User: The target is a tail fiber assembly protein from Phapecoctavirus, possibly a single domain of it.

Target sequence: MNIVYDGFELYTPEPNEDTLFLIGLGVGFLRDSSGRDWYDLSKELDAKYPDAYFVSLNTDNLVLGVGEDAVGLFPHNMRVVVTDSVPKGMTEYPRQWRYNGTTFEKHNTWTQEDVDTTLETELTWAGNQIGALTDLQELQGLSEEQEKWLKAVKLYRASLVLLDLKDLNNIQWPDRPTQ

Starting minibinder: GERISVRIFHRGRWFWINVPLSEFPEFADGLSLEHLEALRDDILENPTPQQLRNRDELLDAIERAIASR

Structure prediction before any mutation:
Amino acid sequence: MNIVYDGFELYTPEPNEDTLFLIGLGVGFLRDSSGRDWYDLSKELDAKYPDAYFVSLNTDNLVLGVGEDAVGLFPHNMRVVVTDSVPKGMTEYPRQWRYNGTTFEKHNTWTQEDVDTTLETELTWAGNQIGALTDLQELQGLSEEQEKWLKAVKLYRASLVLLDLKDLNNIQWPDRPTQ
Amino acid sequence: GERISVRIFHRGRWFWINVPLSEFPEFADGLSLEHLEALRDDILENPTPQQLRNRDELLDAIERAIASR
Repeated sequence: MNIVYDGFELYTPEPNEDTLFLIGLGVGFLRDSSGRDWYDLSKELDAKYPDAYFVSLNTDNLVLGVGEDAVGLFPHNMRVVVTDSVPKGMTEYPRQWRYNGTTFEKHNTWTQEDVDTTLETELTWAGNQIGALTDLQELQGLSEEQEKWLKAVKLYRASLVLLDLKDLNNIQWPDRPTQ
Repeated sequence: GERISVRIFHRGRWFWINVPLSEFPEFADGLSLEHLEALRDDILENPTPQQLRNRDELLDAIERAIASR
């Protein structure tokens, strides 16, 4: 099942009790080509398709992100695809993928933004793992399996820091450790 | 200048705001304590790449606004 929403543009909703504060604060409001407000549509989509993925695309159908909650997206100048499955790796590295109208296809072209996003995602993941285990280690110690995992994630993070980023399409991305 | 997108939690829902980065301290000064705490927590827990690049500047503005409440 693939449902596509398109034509999202900025607009100002009618001022009322619910919108007045938000309008004054400068909240961005979007409506699709049918005039449906995104905050209303996204709430409806999450209720109707609780197990779906919500994929944002640019106008060239490059994947910009994958979410499990539509309300987390802001699809300004984007398409949104509602789908029941996504390829392995697309959530982690969305900009490596493009929608062909039926399915998602991997491509090899990396932009600087793709590289930056990938590094930040992986460093954040590693930092969260290390931070939690380092706190536990200091407070009460770790099991042998936890020590092994902490060491593996630290080595992974170090490998990310040492990456050669000179050629964006020839970066030797390490794999996350597995337990 | 550079602009930044952040989310505001209001009446149980998240809303997106795009502001000039240079005006972010003034924007934060206009928020309630509840909005500020949710904004800080969202940036800490769910940062966008642009928020990560500007993390110290954003959090400093938010913490100063919280302190003034």

Where does the binder sit?

Advisor: It covers a largely hydrophobic patch formed by target Phe21, Leu22, Leu25, Val27 and Tyr39, with Asp18 and Phe74 alongside. Its second strand pairs with the target backbone at Gly28. All structures and binding effects here are computed, not measured. Each candidate changes the reference, meaning the best binder so far.

User: Does changing tryptophan 16 to valine retain, exceed or fall short of the starting binding?

Advisor: Binder Trp16, on the second strand, rests against target Phe74, while its backbone hydrogen-bonds to Gly28 and Tyr39. Predicted binding falls far short, and no reliable pose emerges. Valine can make the same backbone bonds, so the loss probably lies with the large ring.

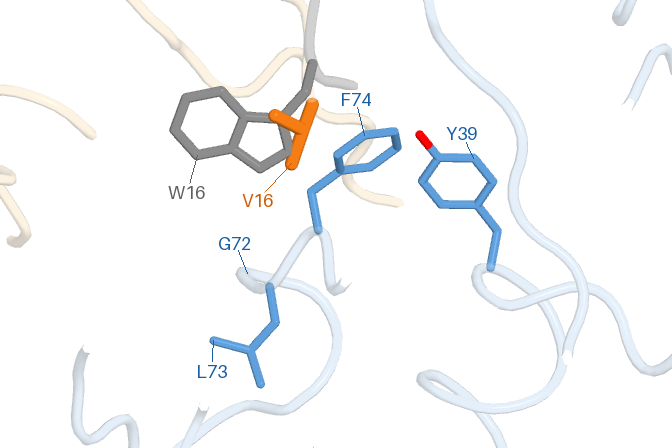
Tryptophan 16 to valine near target Tyr39 and Phe74, with the old side chain gray, the new one orange and target residues blue. These views use one predicted model apiece and draw its polar contacts as dashes; the text follows the consensus of the predictions, so the two can differ.

User: How do isoleucine 17 to glutamine and leucine 52 to phenylalanine affect recognition?

Advisor: Binder Ile17 lies against target Leu25, Gly26 and Val27; Leu52, in the binder's third helix, grazes target Thr124. Predicted recognition suffers greatly, leaving the placement uncertain. Polar glutamine may suit that greasy patch poorly, though neither change is isolated.

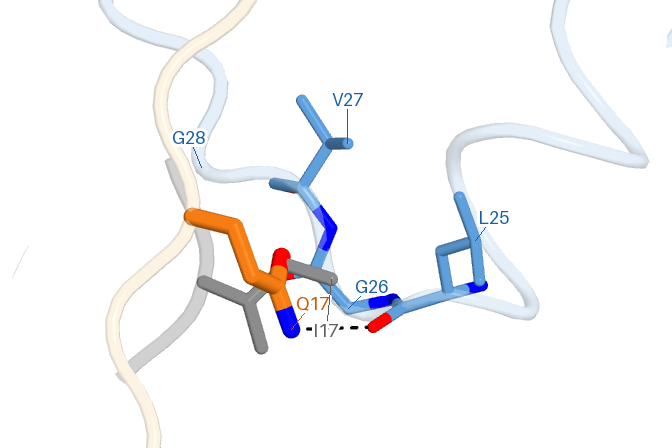
Isoleucine 17 to glutamine beside target Leu25, Gly26 and Val27.

User: After phenylalanine 15 to valine, does binding go down?

Advisor: This second-strand ring nestles among target Leu22, Val27 and Tyr39. Yes, predicted binding goes down, with no dependable pose. Valine is probably too short to span those residues.

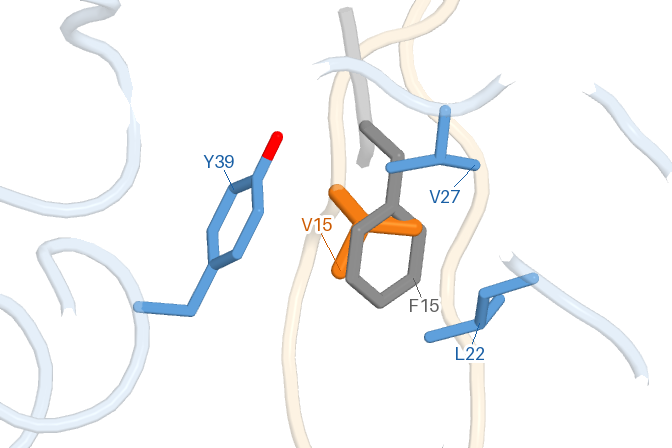
Phenylalanine 15 to valine among target Leu22, Val27 and Tyr39.

User: What would you anticipate from arginine 11 to histidine with phenylalanine 15 to leucine?

Advisor: Binder Arg11, in a loop, forms a salt bridge with target Asp18, and Phe15 meets the same hydrophobic trio. Essentially no change is predicted, so the reference stays. The pose shifts and histidine only brushes Asp18, but leucine keeps the ring's partners, suggesting that a large enough aliphatic side chain can serve.

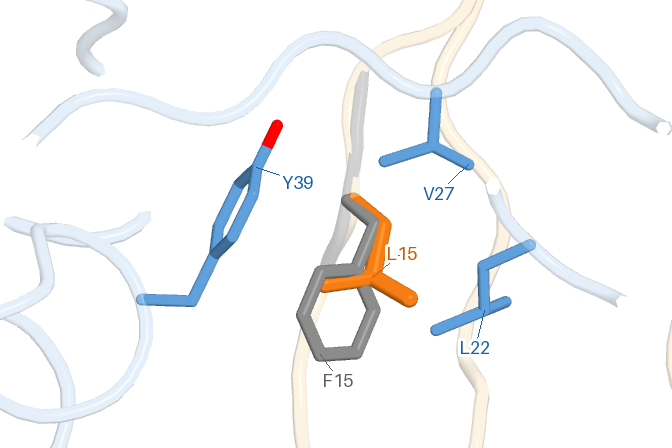
Phenylalanine 15 to leucine near target Leu22, Val27 and Tyr39, with the old binder overlaid on the new pose.

User: Does phenylalanine 15 to asparagine match, exceed or fall short of the reference?

Advisor: The ring contacting target Leu22, Val27 and Tyr39 is again replaced. Predicted binding falls far short, without a settled pose. A small polar amide probably offers little packing and is costly to bury.

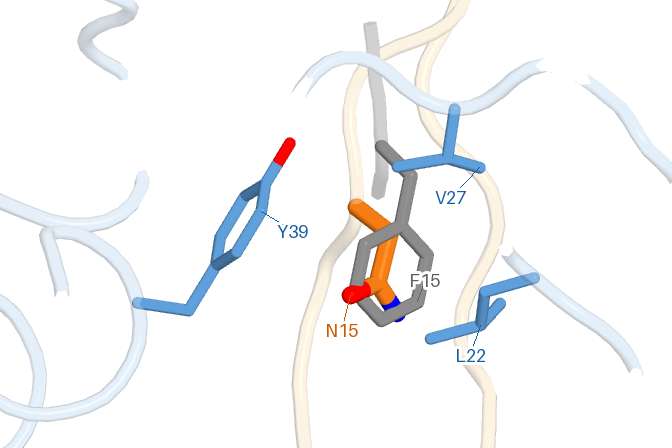
Phenylalanine 15 to asparagine among target Leu22, Val27 and Tyr39.

User: What does tryptophan 16 to alanine do to recognition?

Advisor: The tryptophan covers target Phe74 at the strand pairing. Modelled recognition suffers greatly, and no convincing complex forms. Like valine, alanine likely leaves Phe74 without a broad surface to meet.

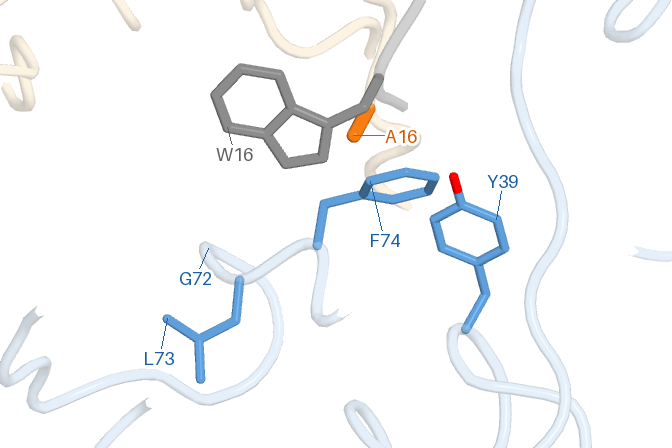
Tryptophan 16 to alanine near target Tyr39 and Phe74.

User: Does binding drop with histidine 10 to leucine?

Advisor: Binder His10, on the first strand, leans on target Phe21 and Leu22. Yes, predicted binding drops sharply, and the pose is unresolved. Hydrophobicity alone seems insufficient here; histidine's flat shape or polar nitrogens may matter.

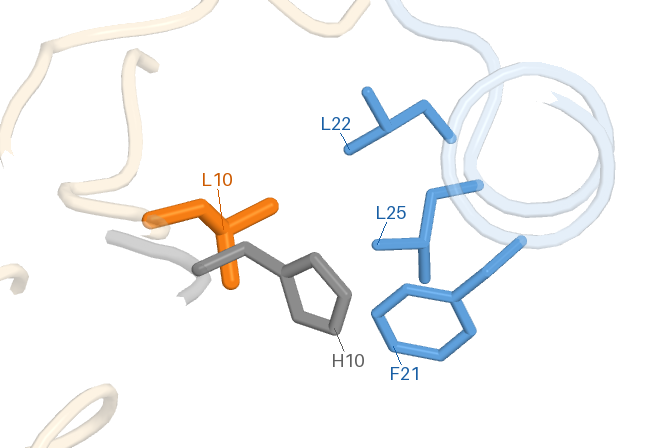
Histidine 10 to leucine beside target Phe21, Leu22 and Leu25.

User: What would you expect from arginine 13 to lysine with histidine 35 to glutamine?

Advisor: Binder Arg13, on the second strand, lies along target Tyr39 and hydrogen-bonds to its backbone. Binder His35, in the second helix, touches target Phe21. A decline is predicted, with no trustworthy pose. Disturbing either contact could be responsible.

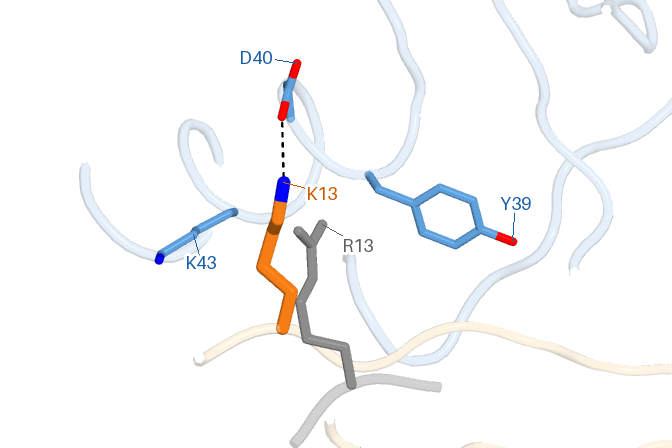
Arginine 13 to lysine near target Tyr39, Asp40 and Lys43.

User: Does histidine 10 to arginine with leucine 52 to phenylalanine retain, exceed or fall short of the reference's binding?

Advisor: The histidine meets target Phe21 and Leu22, and the leucine skims Thr124. Computed binding falls short, with the placement unclear. Flexible arginine may replace the compact ring poorly, but the other change could contribute.

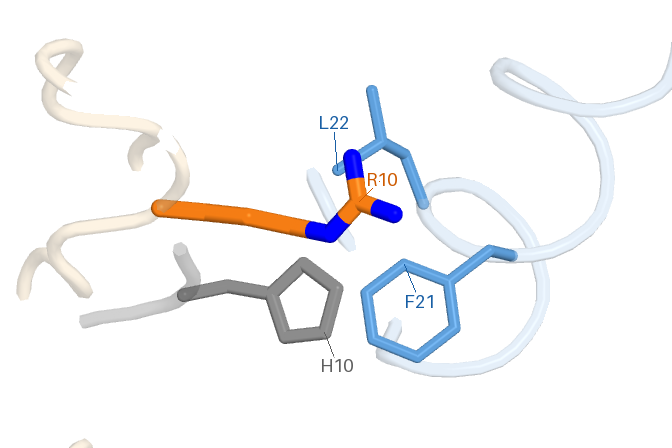
Histidine 10 to arginine beside target Phe21 and Leu22.

User: How does arginine 3 to threonine affect recognition?

Advisor: Binder Arg3, on the first strand, has no lasting contact with the target. Predicted recognition suffers, and no reliable pose appears. The contacts do not explain this.

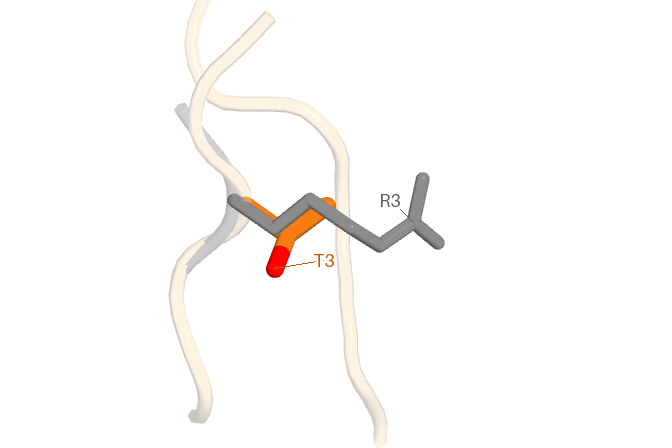
Arginine 3 to threonine, overlaid on the earlier pose, with no target residue close enough to draw.

User: After arginine 7 to valine and isoleucine 17 to tryptophan, does binding go down?

Advisor: The first-strand arginine grazes target Gly72, and the isoleucine sits against Leu25, Gly26 and Val27. Yes, predicted binding goes down steeply, with no clear docking. Tryptophan may be too bulky beside the paired strands, though its effect is not isolated.

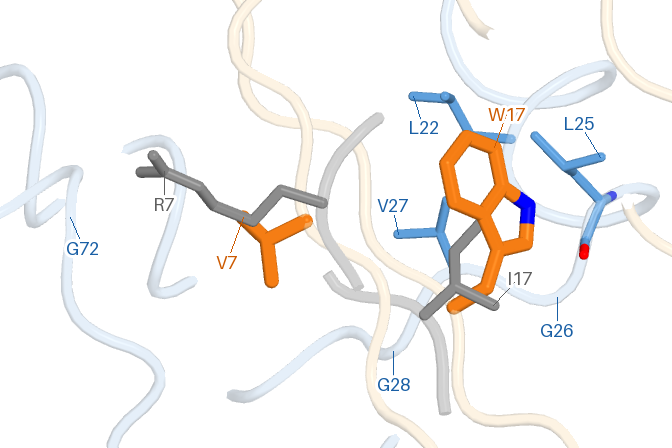
Arginine 7 to valine and isoleucine 17 to tryptophan, overlaid on the earlier pose, near target Leu25, Val27 and Gly72.

User: What would you anticipate from isoleucine 17 to alanine with glycine 30 to lysine?

Advisor: The isoleucine contacts target Leu25 through Val27, while the glycine, in the first helix, has no steady partner. A large improvement is predicted, and this candidate becomes the reference.

In a shifted pose, Ala17 touches target Val27, while Lys30 lies across target Leu25 and hydrogen-bonds to the Gly24 backbone. Binder His10 gains a hydrogen bond to target Asp18, and binder Asn18 pairs backbones with target Gly26. Alanine may let the strands close up while lysine adds reach, but the credit cannot be divided.

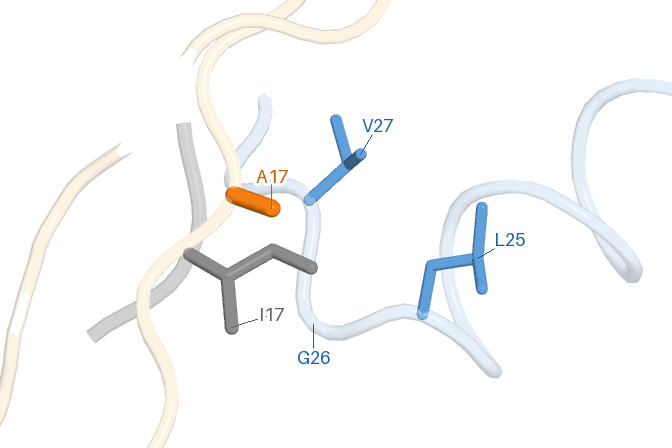
Isoleucine 17 to alanine beside target Leu25, Gly26 and Val27.

User: Does leucine 52 to glutamate with arginine 55 to phenylalanine retain, exceed or fall short of this reference's binding?

Advisor: Both sit in the third helix, where only the leucine touches the target, at Thr124. Predicted binding is retained, and the reference stays. Glutamate just brushes target Asn128 and phenylalanine finds no steady partner, so these positions seem peripheral.

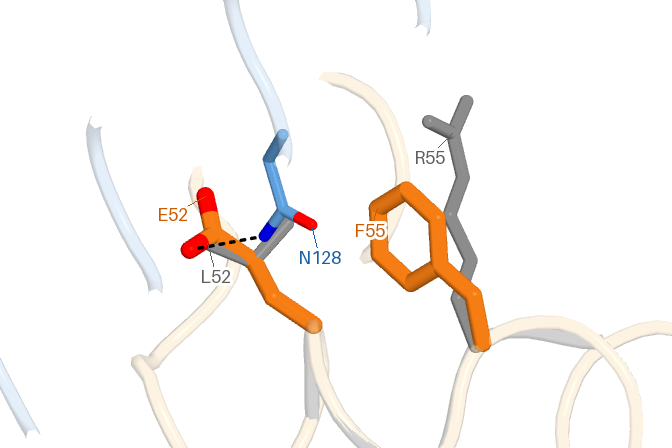
Leucine 52 to glutamate and arginine 55 to phenylalanine with target Asn128, the old binder overlaid on the new pose.

User: How is recognition affected by histidine 10 to arginine with arginine 55 to phenylalanine?

Advisor: The histidine now bonds to target Asp18 besides touching Phe21 and Leu22; binder Arg55 holds no contact. Predicted recognition suffers. Arg10 keeps the packing and forms a salt bridge with Asp18, but binder Arg11 stops packing against that aspartate and Lys30 loses its bond to target Gly24. Those losses may outweigh the new charge pair.

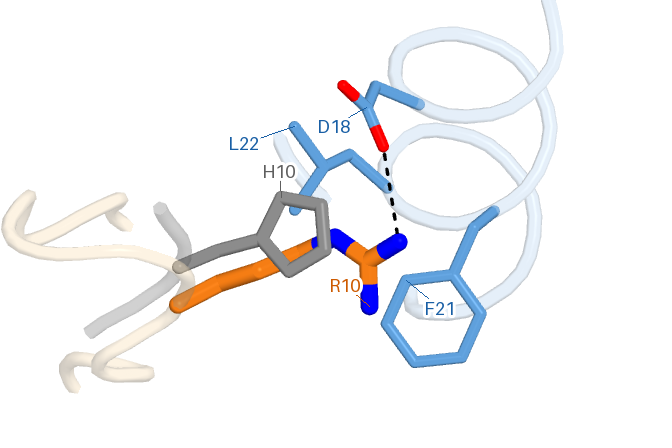
Histidine 10 to arginine near target Asp18, Phe21 and Leu22.

User: Does binding fall with histidine 10 to arginine plus phenylalanine 15 to valine?

Advisor: The histidine engages target Asp18, Phe21 and Leu22, and the phenylalanine spans Leu22, Val27 and Tyr39. Yes, predicted binding falls. In a different pose, arginine reaches target Asp18, Phe21 and the Glu17 backbone, while valine touches only Leu22. The new polar bonds apparently cannot make up for thinner hydrophobic packing.

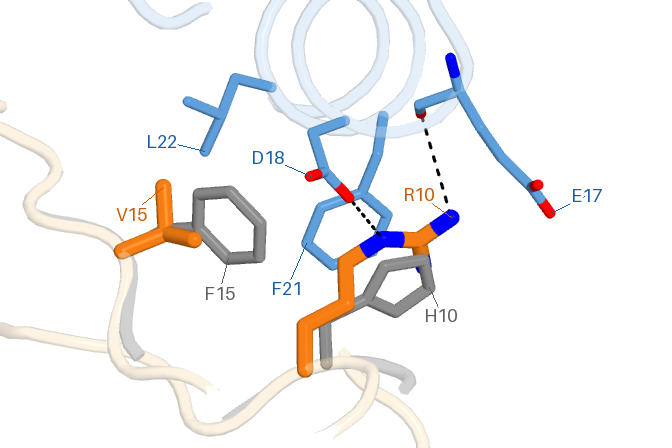
Histidine 10 to arginine and phenylalanine 15 to valine near target Glu17, Asp18, Phe21 and Leu22, the old binder overlaid on the new pose.

User: What would you expect from arginine 7 to aspartate with asparagine 18 to methionine?

Advisor: The arginine skims target Val71 and Gly72, and the asparagine pairs backbones with Gly26. A decline is predicted. Methionine keeps that pairing, while aspartate has no steady contact. Such small contact differences leave the cause unclear.

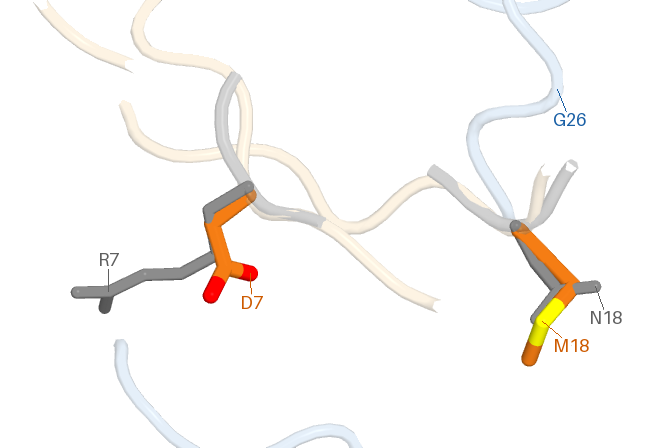
Arginine 7 to aspartate and asparagine 18 to methionine with target Gly26, the old binder overlaid on the new pose.

User: Does phenylalanine 27 to methionine with leucine 31 to isoleucine match, exceed or fall short of the reference?

Advisor: These residues, in the first helix and the following loop, both press on target Leu25. The candidate exceeds the reference in predicted binding and replaces it. Both new side chains still meet Leu25, so together they may simply fit around it better.

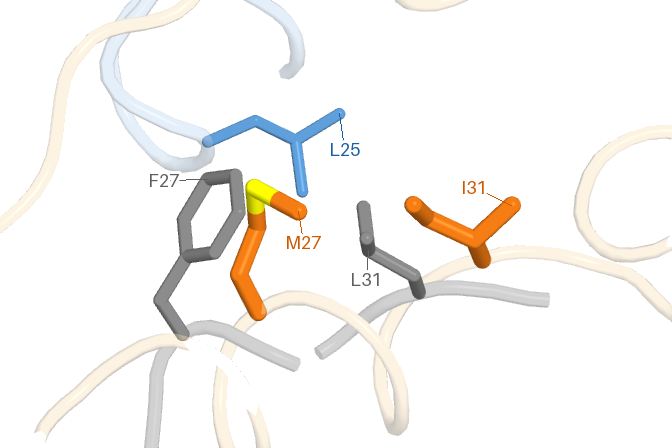
Phenylalanine 27 to methionine and leucine 31 to isoleucine around target Leu25.

User: What does arginine 13 to lysine alone do to recognition?

Advisor: The arginine contacts target Tyr39 and forms a salt bridge with Asp40, but lies near the likewise positive Lys43. Predicted recognition improves, and the change is kept. Lysine gives up Tyr39, retains the salt bridge and rests against Lys43, which now hydrogen-bonds to the backbone of binder Gly12. The slimmer side chain may accommodate Lys43 better. This hints that histidine 35 to glutamine caused the earlier decline, although the reference differed.

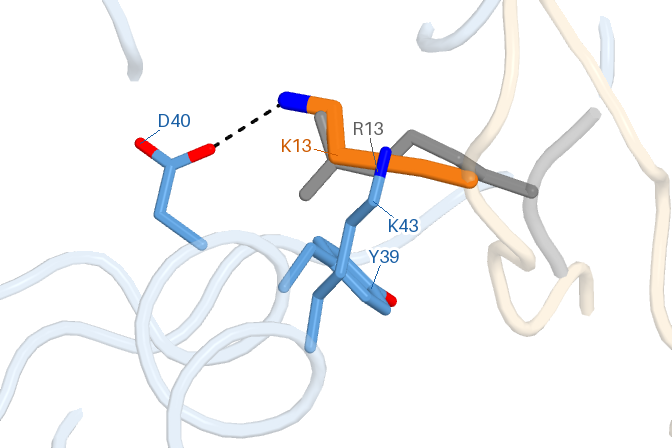
Arginine 13 to lysine near target Tyr39, Asp40 and Lys43.

User: Which candidate is best overall?

Advisor: That one, with a confidently modelled interface and far better predicted binding than the start. It carries Lys13, Ala17, Met27, Lys30 and Ile31.

Its sequence: GERISVRIFHRGKWFWANVPLSEFPEMADKISLEHLEALRDDILENPTPQQLRNRDELLDAIERAIASR

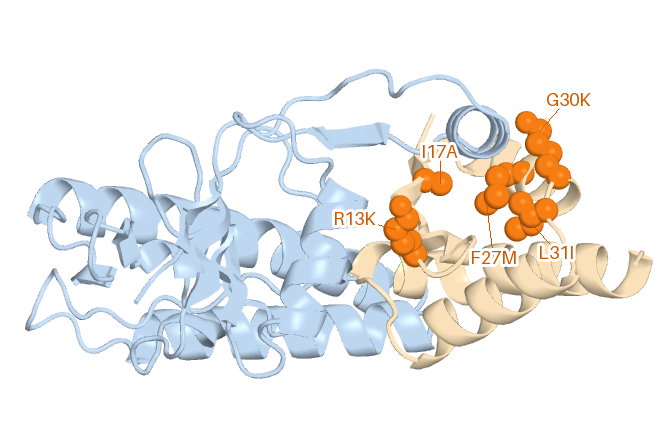
The final complex, with the target pale blue, the binder pale orange and side chains that differ from the start as orange spheres.

User: What does this target want from a binder?

Advisor: The predictions favor a strand that pairs with target Gly26 and Gly28. Along it, binder position 15 wants a large hydrophobe, phenylalanine or perhaps leucine, against target Leu22, Val27 and Tyr39. Position 16 wants tryptophan against target Phe74. A small alanine at 17 does well when accompanied by lysine at 30.

They also favor surrounding target Leu25 with binder Ile8, Met27, Lys30 and Ile31, and meeting target Phe21 with histidines at 10 and 35. At the polar margins, binder His10 and Arg11 engage target Asp18, and Lys13 pairs with target Asp40.

They disfavor small or polar residues at 15, small ones at 16 and leucine at 10. Arginine at 10 and glutamine or tryptophan at 17 also look unfavorable, though only seen alongside other changes. Keeping Arg3 is favored too, even without a steady target contact.